The target is a DUF4189 domain-containing protein from Lysobacter enzymogenes, with the sequence: MRSQSIALLLATLLMPGAALSCPQGTVPQQGVGWQGCAPVPGTAPTSSPHAKAREVWEDRWGAIALNRSNISAGFGSASGLRRKKQAESAALKDCRSKGIEQCQVEFIYYSQCAVIVWGDRTSNITGASSIEHARDIGMEKCEQTKDTNCEVLFSQCSYPERIQ

The starting design is a 73-residue minibinder: QEEYRRRRMTREEREEFYRRFRERYGKLGGEFLESLSDEQLNAFFNMVRYAASNGLPPDFYFSFSFEKDDDDQ

Computed backbone of the complex, before any changes:
């Protein structure tokens, strides 16, 4: 796992500080509505070269649908589907099946995981390469708003599937 | 490596980056990019491109926060 960030080089404003424990080779970085660790130039020799192109991978898609005018009503979701529109349709159906009005697809993901953290006052959707990282970020964000009863309500990955 | 961060994105690169990012993250992804200044967008683009060029998994995160409805009186 490798992450990198460019926060110091931007020198922009926020002093994000040590709240983010970034792995070696990465630096903390954040902006409006996002935060994380981003890669910096590394000297790692080779991570995992698959010089053989015999493997064929297909993307798998996930989606989250909700009503942004009524976050408290909940959400619908889908993950691991072969096509983007299939995932969107499934998330909308799931959203509507829960009685939520004006459902719209708001978040789509592939080759990553999505986590929804739910608190008494806030909710967040976090996308990351692993559930553990997405969960940690989402929980921390919920707690930083001084919310209460923060909990993970959704965590799924839509990684590619090997088909050959 | 530092010059990787300074490269200015072309108009075509910007449009394609927007399209791909919105495809990957949906409406929230598009709104995020629209909220960035030109300098922030250029820096973010170069960070993503650097990770891709080095075969590194992009281990960065996006978190989109919402306030639940206020509904009292």
């Amino acid at each position: 796992m490798r992450s990198q960030s460019i926060a110091l080089l931007l020198a922009t404003l926020l002093m994000p500080g040590a709240a983010l424990s970034c792995p070696q080779g990465t630096v903390p970085q954040q902006g409006v509505g996002w935060q994380g660790c981003a890669p910096v130039p590394g000297t790692a020799p080779t991570s995992s070269p698959h010089a053989k192109a015999r493997e064929v991978w297909e993307d798998r898609w996930g989606a989250i649908a909700l009503n942004r005018s009524n976050i408290s009503a909940g959400f619908g979701s889908a993950s691991g589907l072969r096509r983007k529109k299939q995932a969107e349709s499934a998330a909308l159906k799931d959203c509507r099946s829960k009685g939520i009005e004006q459902c719209q697809v708001e978040f789509i993901y592939y080759s990553q995981c999505a986590v929804i953290v739910w608190g008494d006052r806030t909710s967040n959707i976090t996308g990351a390469s692993s559930i553990e990282h997405a969960r940690d970020i989402g929980m921390e964000k919920c707690e930083q708003t001084k919310d209460t009863n923060c909990e993970v309500l959704f965590s799924q990955c839509s990684y590619p599937e090997r088909i050959q | 490596q530092e010059e990787y961060r300074r490269r200015r994105m072309t108009r075509e690169e910007r449009e394609e980056f927007y399209r791909r990012f919105r495809e990957r993250y949906g409406k929230l992804g598009g709104e995020f990019l629209e909220s960035l200044s030109d300098e922030q967008l250029n820096a973010f683009f170069n960070m993503v491109r650097y990770a891709a060029s080095n075969g590194l998994p992009p281990d960065f995160y996006f978190s989109f926060s919402f306030e639940k409805d206020d509904d009292d009186q």

The site is built largely from target strands: one around Trp34, another running through Glu106, Phe107 and Ile108, and another from Ser123 to Ala128. Nearby are the target's Arg68, a helix bearing Lys141, and a proline-rich stretch beginning at Pro39. The binder meets this surface with its helices, its loops and a strand of its own. All structures here are computed, and every gain, loss or tie is likewise an estimate rather than a measurement.

The first step, R24I/F32S, changes two helical residues of the binder. Arg24 lies against the target's Tyr110 and hydrogen-bonds to its backbone, while Phe32 rests on the target's Val32. Predicted affinity is lower, and the starting design remains the current lead. The variant has no reliable placement on the target. Isoleucine cannot donate a side-chain hydrogen bond and serine offers little nonpolar surface, so either replacement could be responsible.

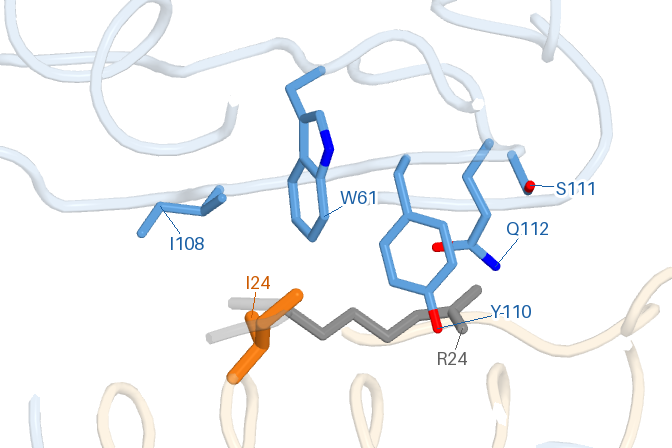
R24I beside the target's Ile108, Tyr110 and Gln112, with the old side chain in gray, the new one in orange and target residues in blue. The close-ups each come from a single predicted structure, whose polar contacts are dashed; the text counts only contacts that most of the models share.

Next comes P57I/S65A. The binder's Pro57 sits in a loop without steady target contact, and Ser65, in its strand, only grazes the target's Ser123, Asn124 and Lys141. Predicted affinity is essentially unchanged, and the pair is set aside. Ile57 also stays clear of the target, while Ala65 leans on Lys141. The serine hydroxyl appears to contribute little.

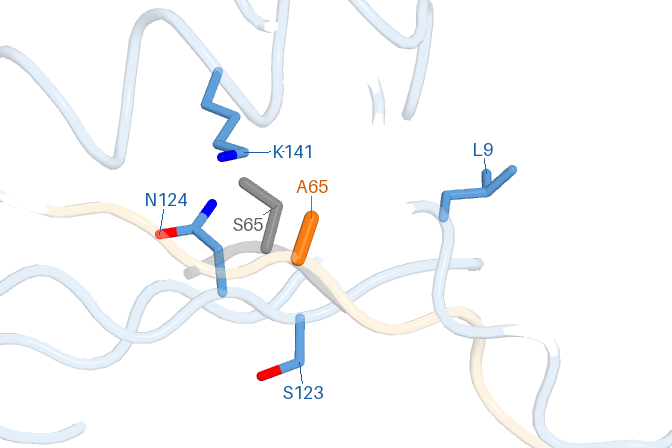
S65A near the target's Ser123, Asn124 and Lys141.

F44Y/L56P alters Phe44, which presses on the target's Trp34 from the binder's third helix, and Leu56, a loop residue that brushes the target's Pro39. The calculation disfavors this pair. The binder shifts, leaving Tyr44 against the target's Leu8 instead of Trp34 and Pro56 without steady contact. The binder's Arg24 also loses its hydrogen bond to Tyr110. The added hydroxyl may suit the tryptophan contact poorly, or proline may distort the loop.

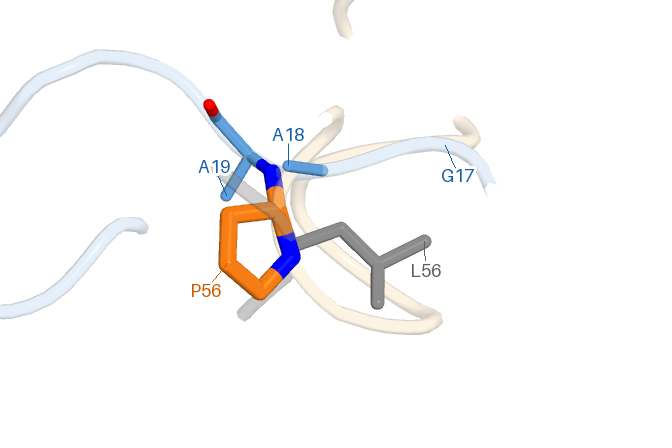
L56P near the target's Gly17, Ala18 and Ala19, with the old binder laid onto the new pose.

In F32S/F44I, the binder exchanges the rings that touch the target's Val32 and Trp34, respectively. Predicted affinity is much lower, and no dependable pose emerges. Losing both rings probably leaves this hydrophobic patch poorly covered, although neither replacement is tested alone.

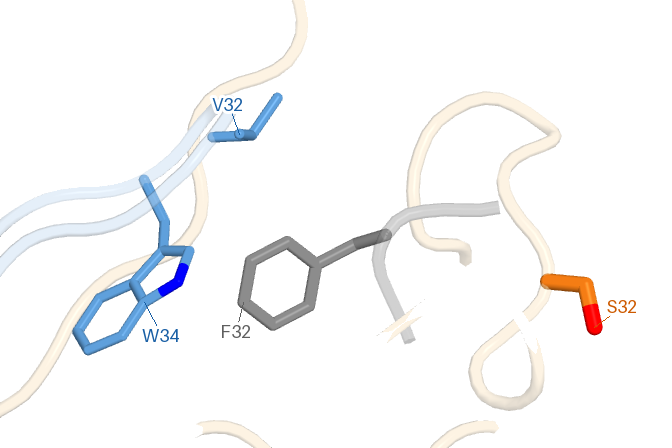
F32S by the target's Val32 and Trp34, with the variant laid onto the earlier design's pose.

The following step is Q40E/F62L. Gln40, in the binder's third helix, has no lasting target contact, and Phe62, in its strand, forms a backbone hydrogen bond with the target's Gly127. The pair is predicted to stabilize the complex and becomes the current lead. The pose shifts, but Leu62 keeps that bond and Glu40 gains no steady partner. Leucine might fit the space more easily, though the contacts do not explain the gain.

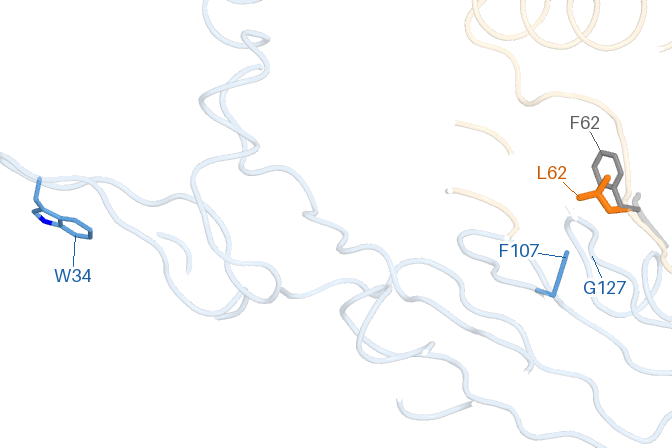
F62L among the target's Trp34, Phe107 and Gly127.

K27I/F66I changes both ends of the site. Lys27, in the binder's second helix, hydrogen-bonds to the target's Gln104 and lies along Glu106, pairing with its backbone. Phe66, in the binder's strand, touches the target's Arg68, Ile71 and Ile125 and pairs with the backbone of Ser123. Predicted affinity is lower, so the current lead stands. Those backbone bonds survive, but Ile27 cannot hydrogen-bond to Gln104 and Ile66 no longer reaches Ile125. Either loss, or removing a positive charge beside Glu106, could account for the decline.

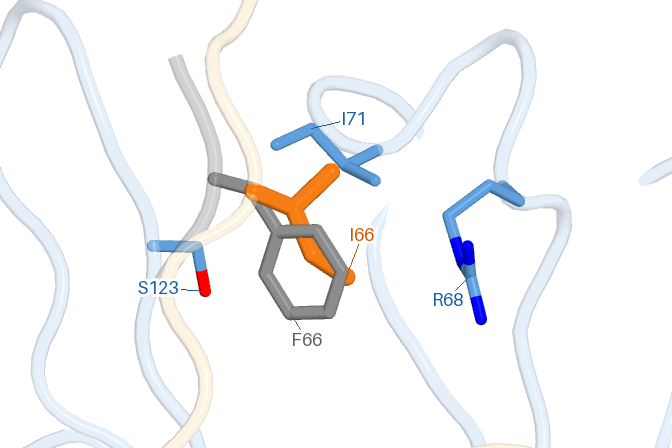
F66I with the target's Arg68, Ile71 and Ser123, the old binder laid onto the new pose.

Y25N/G26L acts where the binder's first helix ends. Tyr25 rests on the target's Phe107 and makes a backbone hydrogen bond with Ile108, while Gly26 skims Glu106 and Ile108. The calculation strongly disfavors the variant and cannot place it with confidence. Asparagine removes an aromatic ring, and leucine may not tolerate a turn shaped around glycine. Either could disturb the backbone pairing.

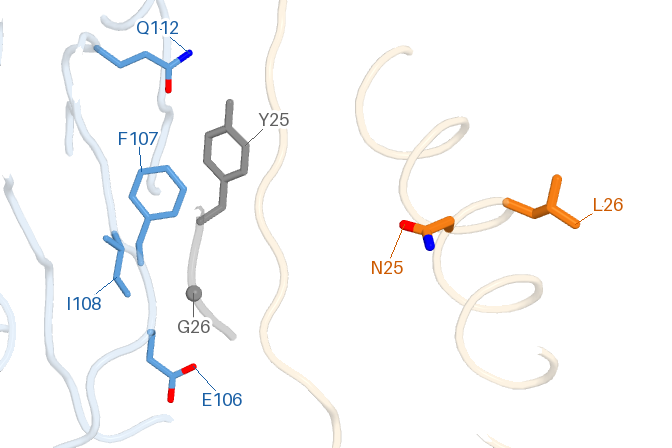
Y25N/G26L along the target's Glu106, Phe107 and Ile108, with the variant laid onto the earlier design's pose.

Y25L/S63K changes the same tyrosine along with the binder's Ser63, a strand residue that hydrogen-bonds to the target's Thr126 and sits against Lys141. Predicted affinity is far lower, again without a trustworthy pose. A lysine at 63 would plausibly crowd Thr126 and repel Lys141. The missing ring at 25 may also matter.

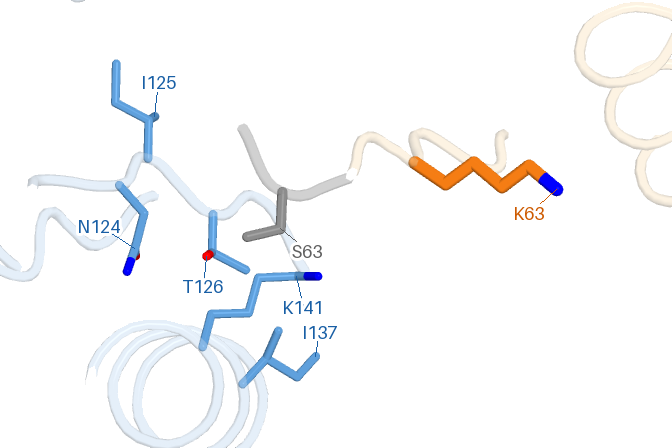
S63K near the target's Thr126, Ile137 and Lys141, with the variant laid onto the earlier design's pose.

Then comes L28I/S65R. Leu28, in the binder's second helix, contacts the target's Glu106 and Phe107 and bonds to the Glu106 backbone, while Ser65 lies loosely beside Lys141. The pair is predicted to destabilize the complex greatly. Ile28 keeps the leucine's contacts, but the neighboring Lys27 loses its backbone bond to Glu106, and Arg65 settles against the target's Thr122 and Thr145. Repulsion from Lys141 is one possible cause, and strain from isoleucine's branching next to the backbone is another.

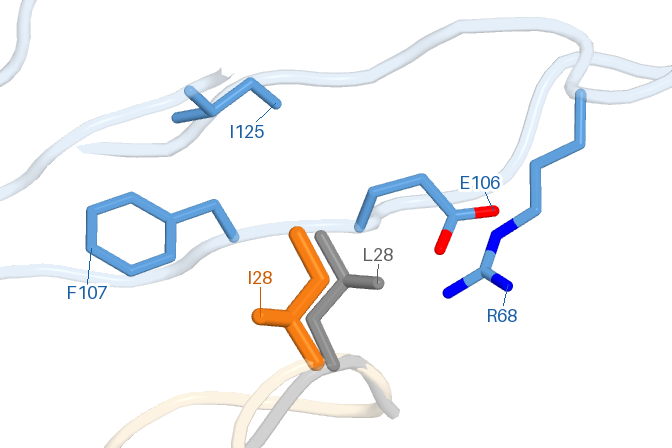
L28I near the target's Glu106, Phe107 and Ile125, with the old binder laid onto the new pose.

E23Q removes a charge from the binder's first helix. In the current lead, Glu23 forms a salt bridge with the target's Lys84 and hydrogen-bonds to it through its backbone. The calculation is indifferent, and Glu23 stays. Gln23 makes only glancing contact with Lys84 and Ile108, which suggests that these bonds are worth little, as is common for solvent-exposed charge pairs.

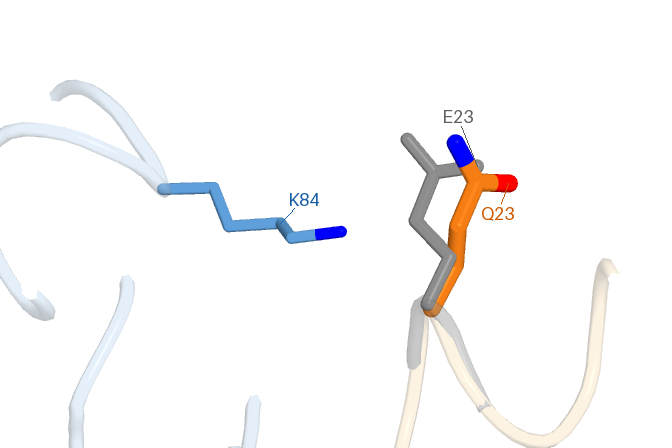
E23Q beside the target's Lys84, with the old binder laid onto the new pose.

S65E is a single replacement of the binder serine that grazes the target's Ser123, Asn124 and Lys141. Predicted affinity is higher, and this variant takes over as the current lead. The pose adjusts, and Glu65 lies against Lys141. Charge complementarity is the likely reason, and it fits the other variants: the one with alanine here made no difference, and the one with arginine fared much worse.

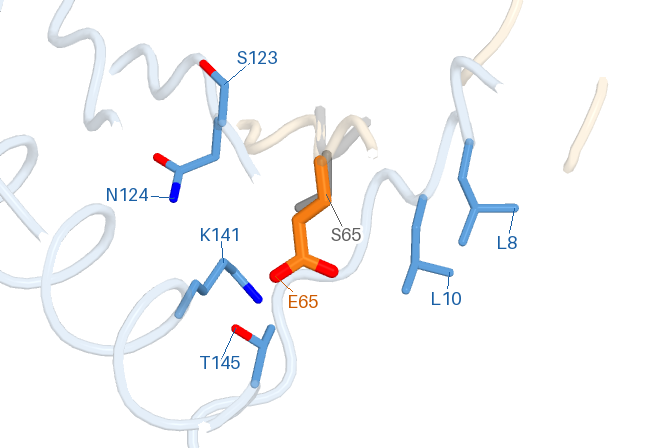
S65E near the target's Asn124, Lys141 and Thr145, with the old binder laid onto the new pose.

Y25H/K27R revisits the binder's Tyr25, which touches the target's Phe107 and Ile108, and Lys27, which touches Gln104 and Glu106. The calculation favors the pair, and both replacements are carried forward. His25 keeps the backbone bond to Ile108 but rests on Tyr110 instead of Phe107, while Arg27 retains all of the lysine's contacts. Unlike asparagine or leucine, histidine preserves an aromatic ring, and unlike isoleucine, arginine preserves a positive hydrogen-bond donor. That may explain why they fit, but which supplies the gain is unresolved.

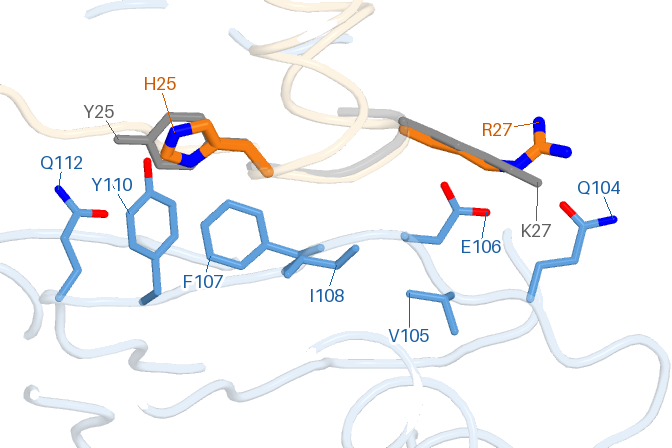
Y25H/K27R along the target's Gln104, Glu106, Phe107, Ile108 and Tyr110.

D59L/Y61S lies at the start of the binder's strand. Asp59, in the preceding loop, now only brushes the target's Gln35, Gly36, Cys37 and Ser129, while Tyr61 lies on Ala128 and Ile137. Predicted affinity is higher, making this the current lead. Leu59 meets the target's Pro23 and forms a backbone hydrogen bond with Cys37. Ser61 keeps Ala128 and pairs with the backbone of Gln35. As the pose shifts, the binder's Phe32 reaches Trp34, while Leu28 and Leu62 leave Phe107. A nonpolar residue at 59 and a smaller one at 61 may together let the backbones pair more closely.

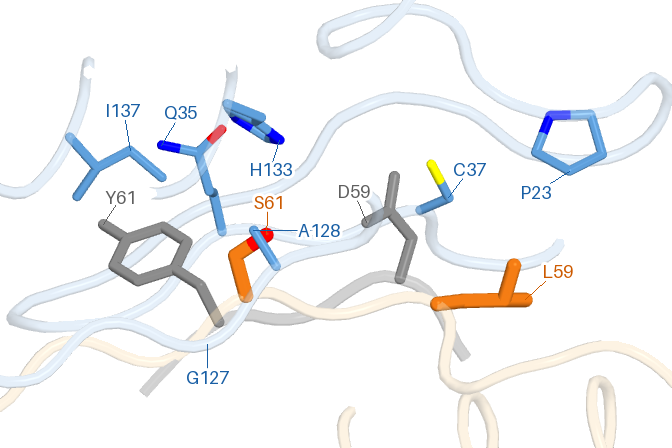
D59L/Y61S among the target's Pro23, Gln35, Cys37, Ala128 and Ile137.

F64I changes the middle of the binder's strand, where Phe64 rests on the target's Phe107 and pairs with the backbone of Ile125. The calculation disfavors it heavily. Ile64 keeps both contacts and adds packing on Ala7 and Ile125, but the binder moves, and its His25 and Arg27 lose their backbone bonds to Ile108 and Glu106. The flat phenyl ring seems to act as a spacer that keeps distant parts of the interface aligned.

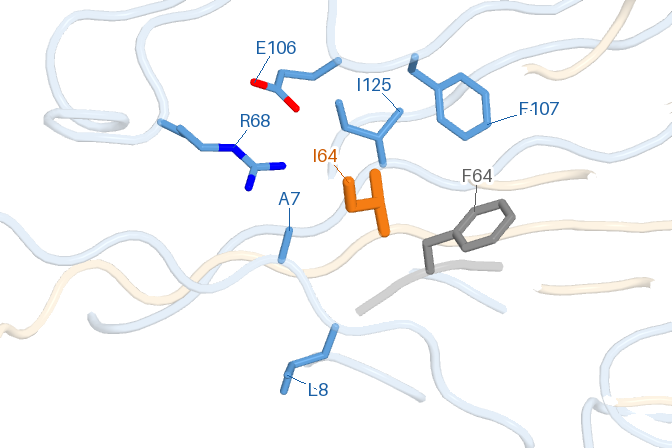
F64I near the target's Ala7, Phe107 and Ile125.

E3P/D70G concerns loops near the binder's ends. Glu3 touches the target's Gly42, and Asp70 has no steady partner. Predicted affinity holds level, and the pair is not retained. Pro3 still touches Gly42 and Gly70 remains free, so neither acidic side chain seems important.

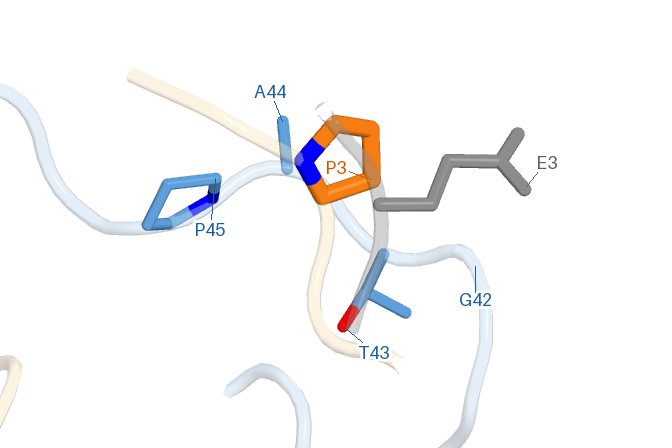
E3P alongside the target's Gly42, Thr43, Ala44 and Pro45.

With E2L, the binder exchanges a terminal loop residue that only skims the target's Ala44. The calculated effect is neutral, and the current lead is unchanged. Leu2 grazes Ala44 and Pro45, probably burying too little surface to help.

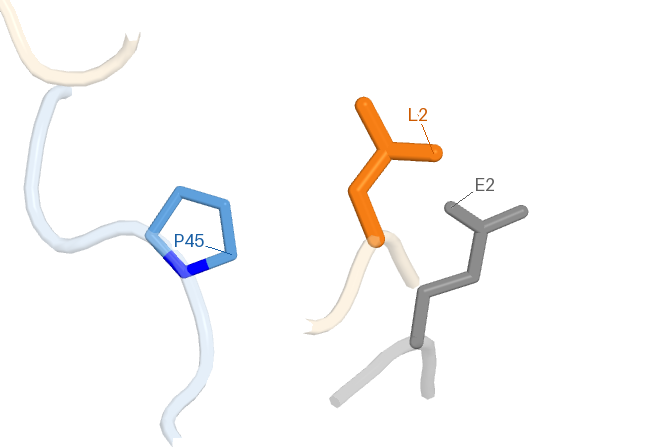
E2L near the target's Pro45.

Y4S/F64Y changes the binder's Tyr4, a loop residue that lies on the target's Pro39 and bonds to the Gly42 backbone, together with Phe64, which touches Phe107 and Ile125. Predicted affinity is much lower. Ser4 has no steady target contact, and the binder's Asn54 leaves Pro45, whereas Tyr64 keeps the phenylalanine's contacts. Losing the ring against Pro39 is a plausible cause, but a poorly accommodated hydroxyl at 64 cannot be excluded.

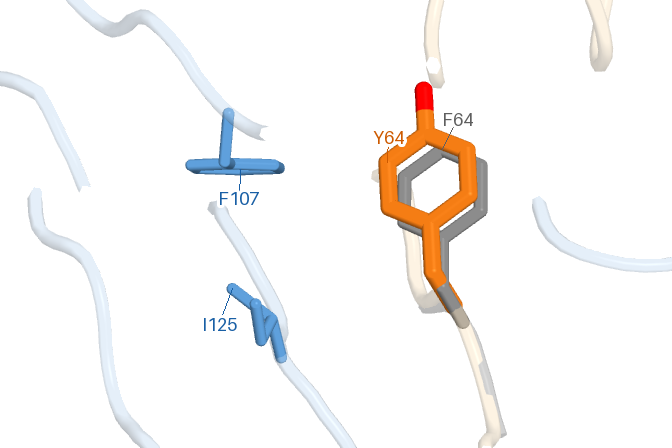
F64Y beside the target's Phe107 and Ile125.

The best design overall carries Y25H/K27R/Q40E/D59L/Y61S/F62L/S65E. Its predicted affinity is far higher than that of the starting design, and its interface is modelled with confidence, including salt bridges from the binder's Arg27 to the target's Glu106 and from Glu65 to Lys141. Its sequence is: QEEYRRRRMTREEREEFYRRFRERHGRLGGEFLESLSDEELNAFFNMVRYAASNGLPPLFSLSFEFEKDDDDQ

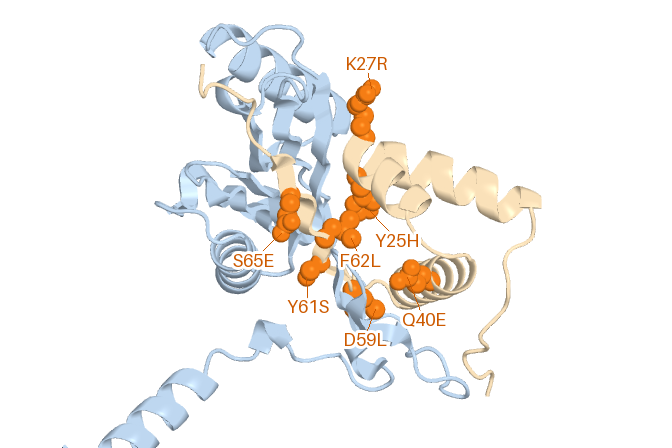
The final complex, with the target in pale blue, the binder in pale orange and side chains that differ from the start as orange spheres.

For this target, the predictions favor extensive backbone pairing: binder positions 25, 27 and 28 along the target's Glu106 and Ile108, and positions 59 to 66 along Gly33 to Cys37 and Ser123 to Gly127. The clearest side-chain preferences, each tested alone, are phenylalanine over isoleucine at 64, against Phe107, and glutamate over serine at 65, beside Lys141.

Paired replacements suggest, less firmly, an aromatic ring at 25, a positive hydrogen-bond donor at 27, leucine at 59 and 62, and small residues at 61 and 63. They also favor keeping the binder's Arg24 on Tyr110, Phe32 and Phe44 on Trp34, Phe66 on Ile125, and Tyr4 on Pro39. The calculations argue against positive charges near the target's Lys141, bulk in place of the binder's Gly26, and trimming those aromatic contacts. Replacements at binder positions 2, 3, 23, 57 and 70 offer little predicted benefit.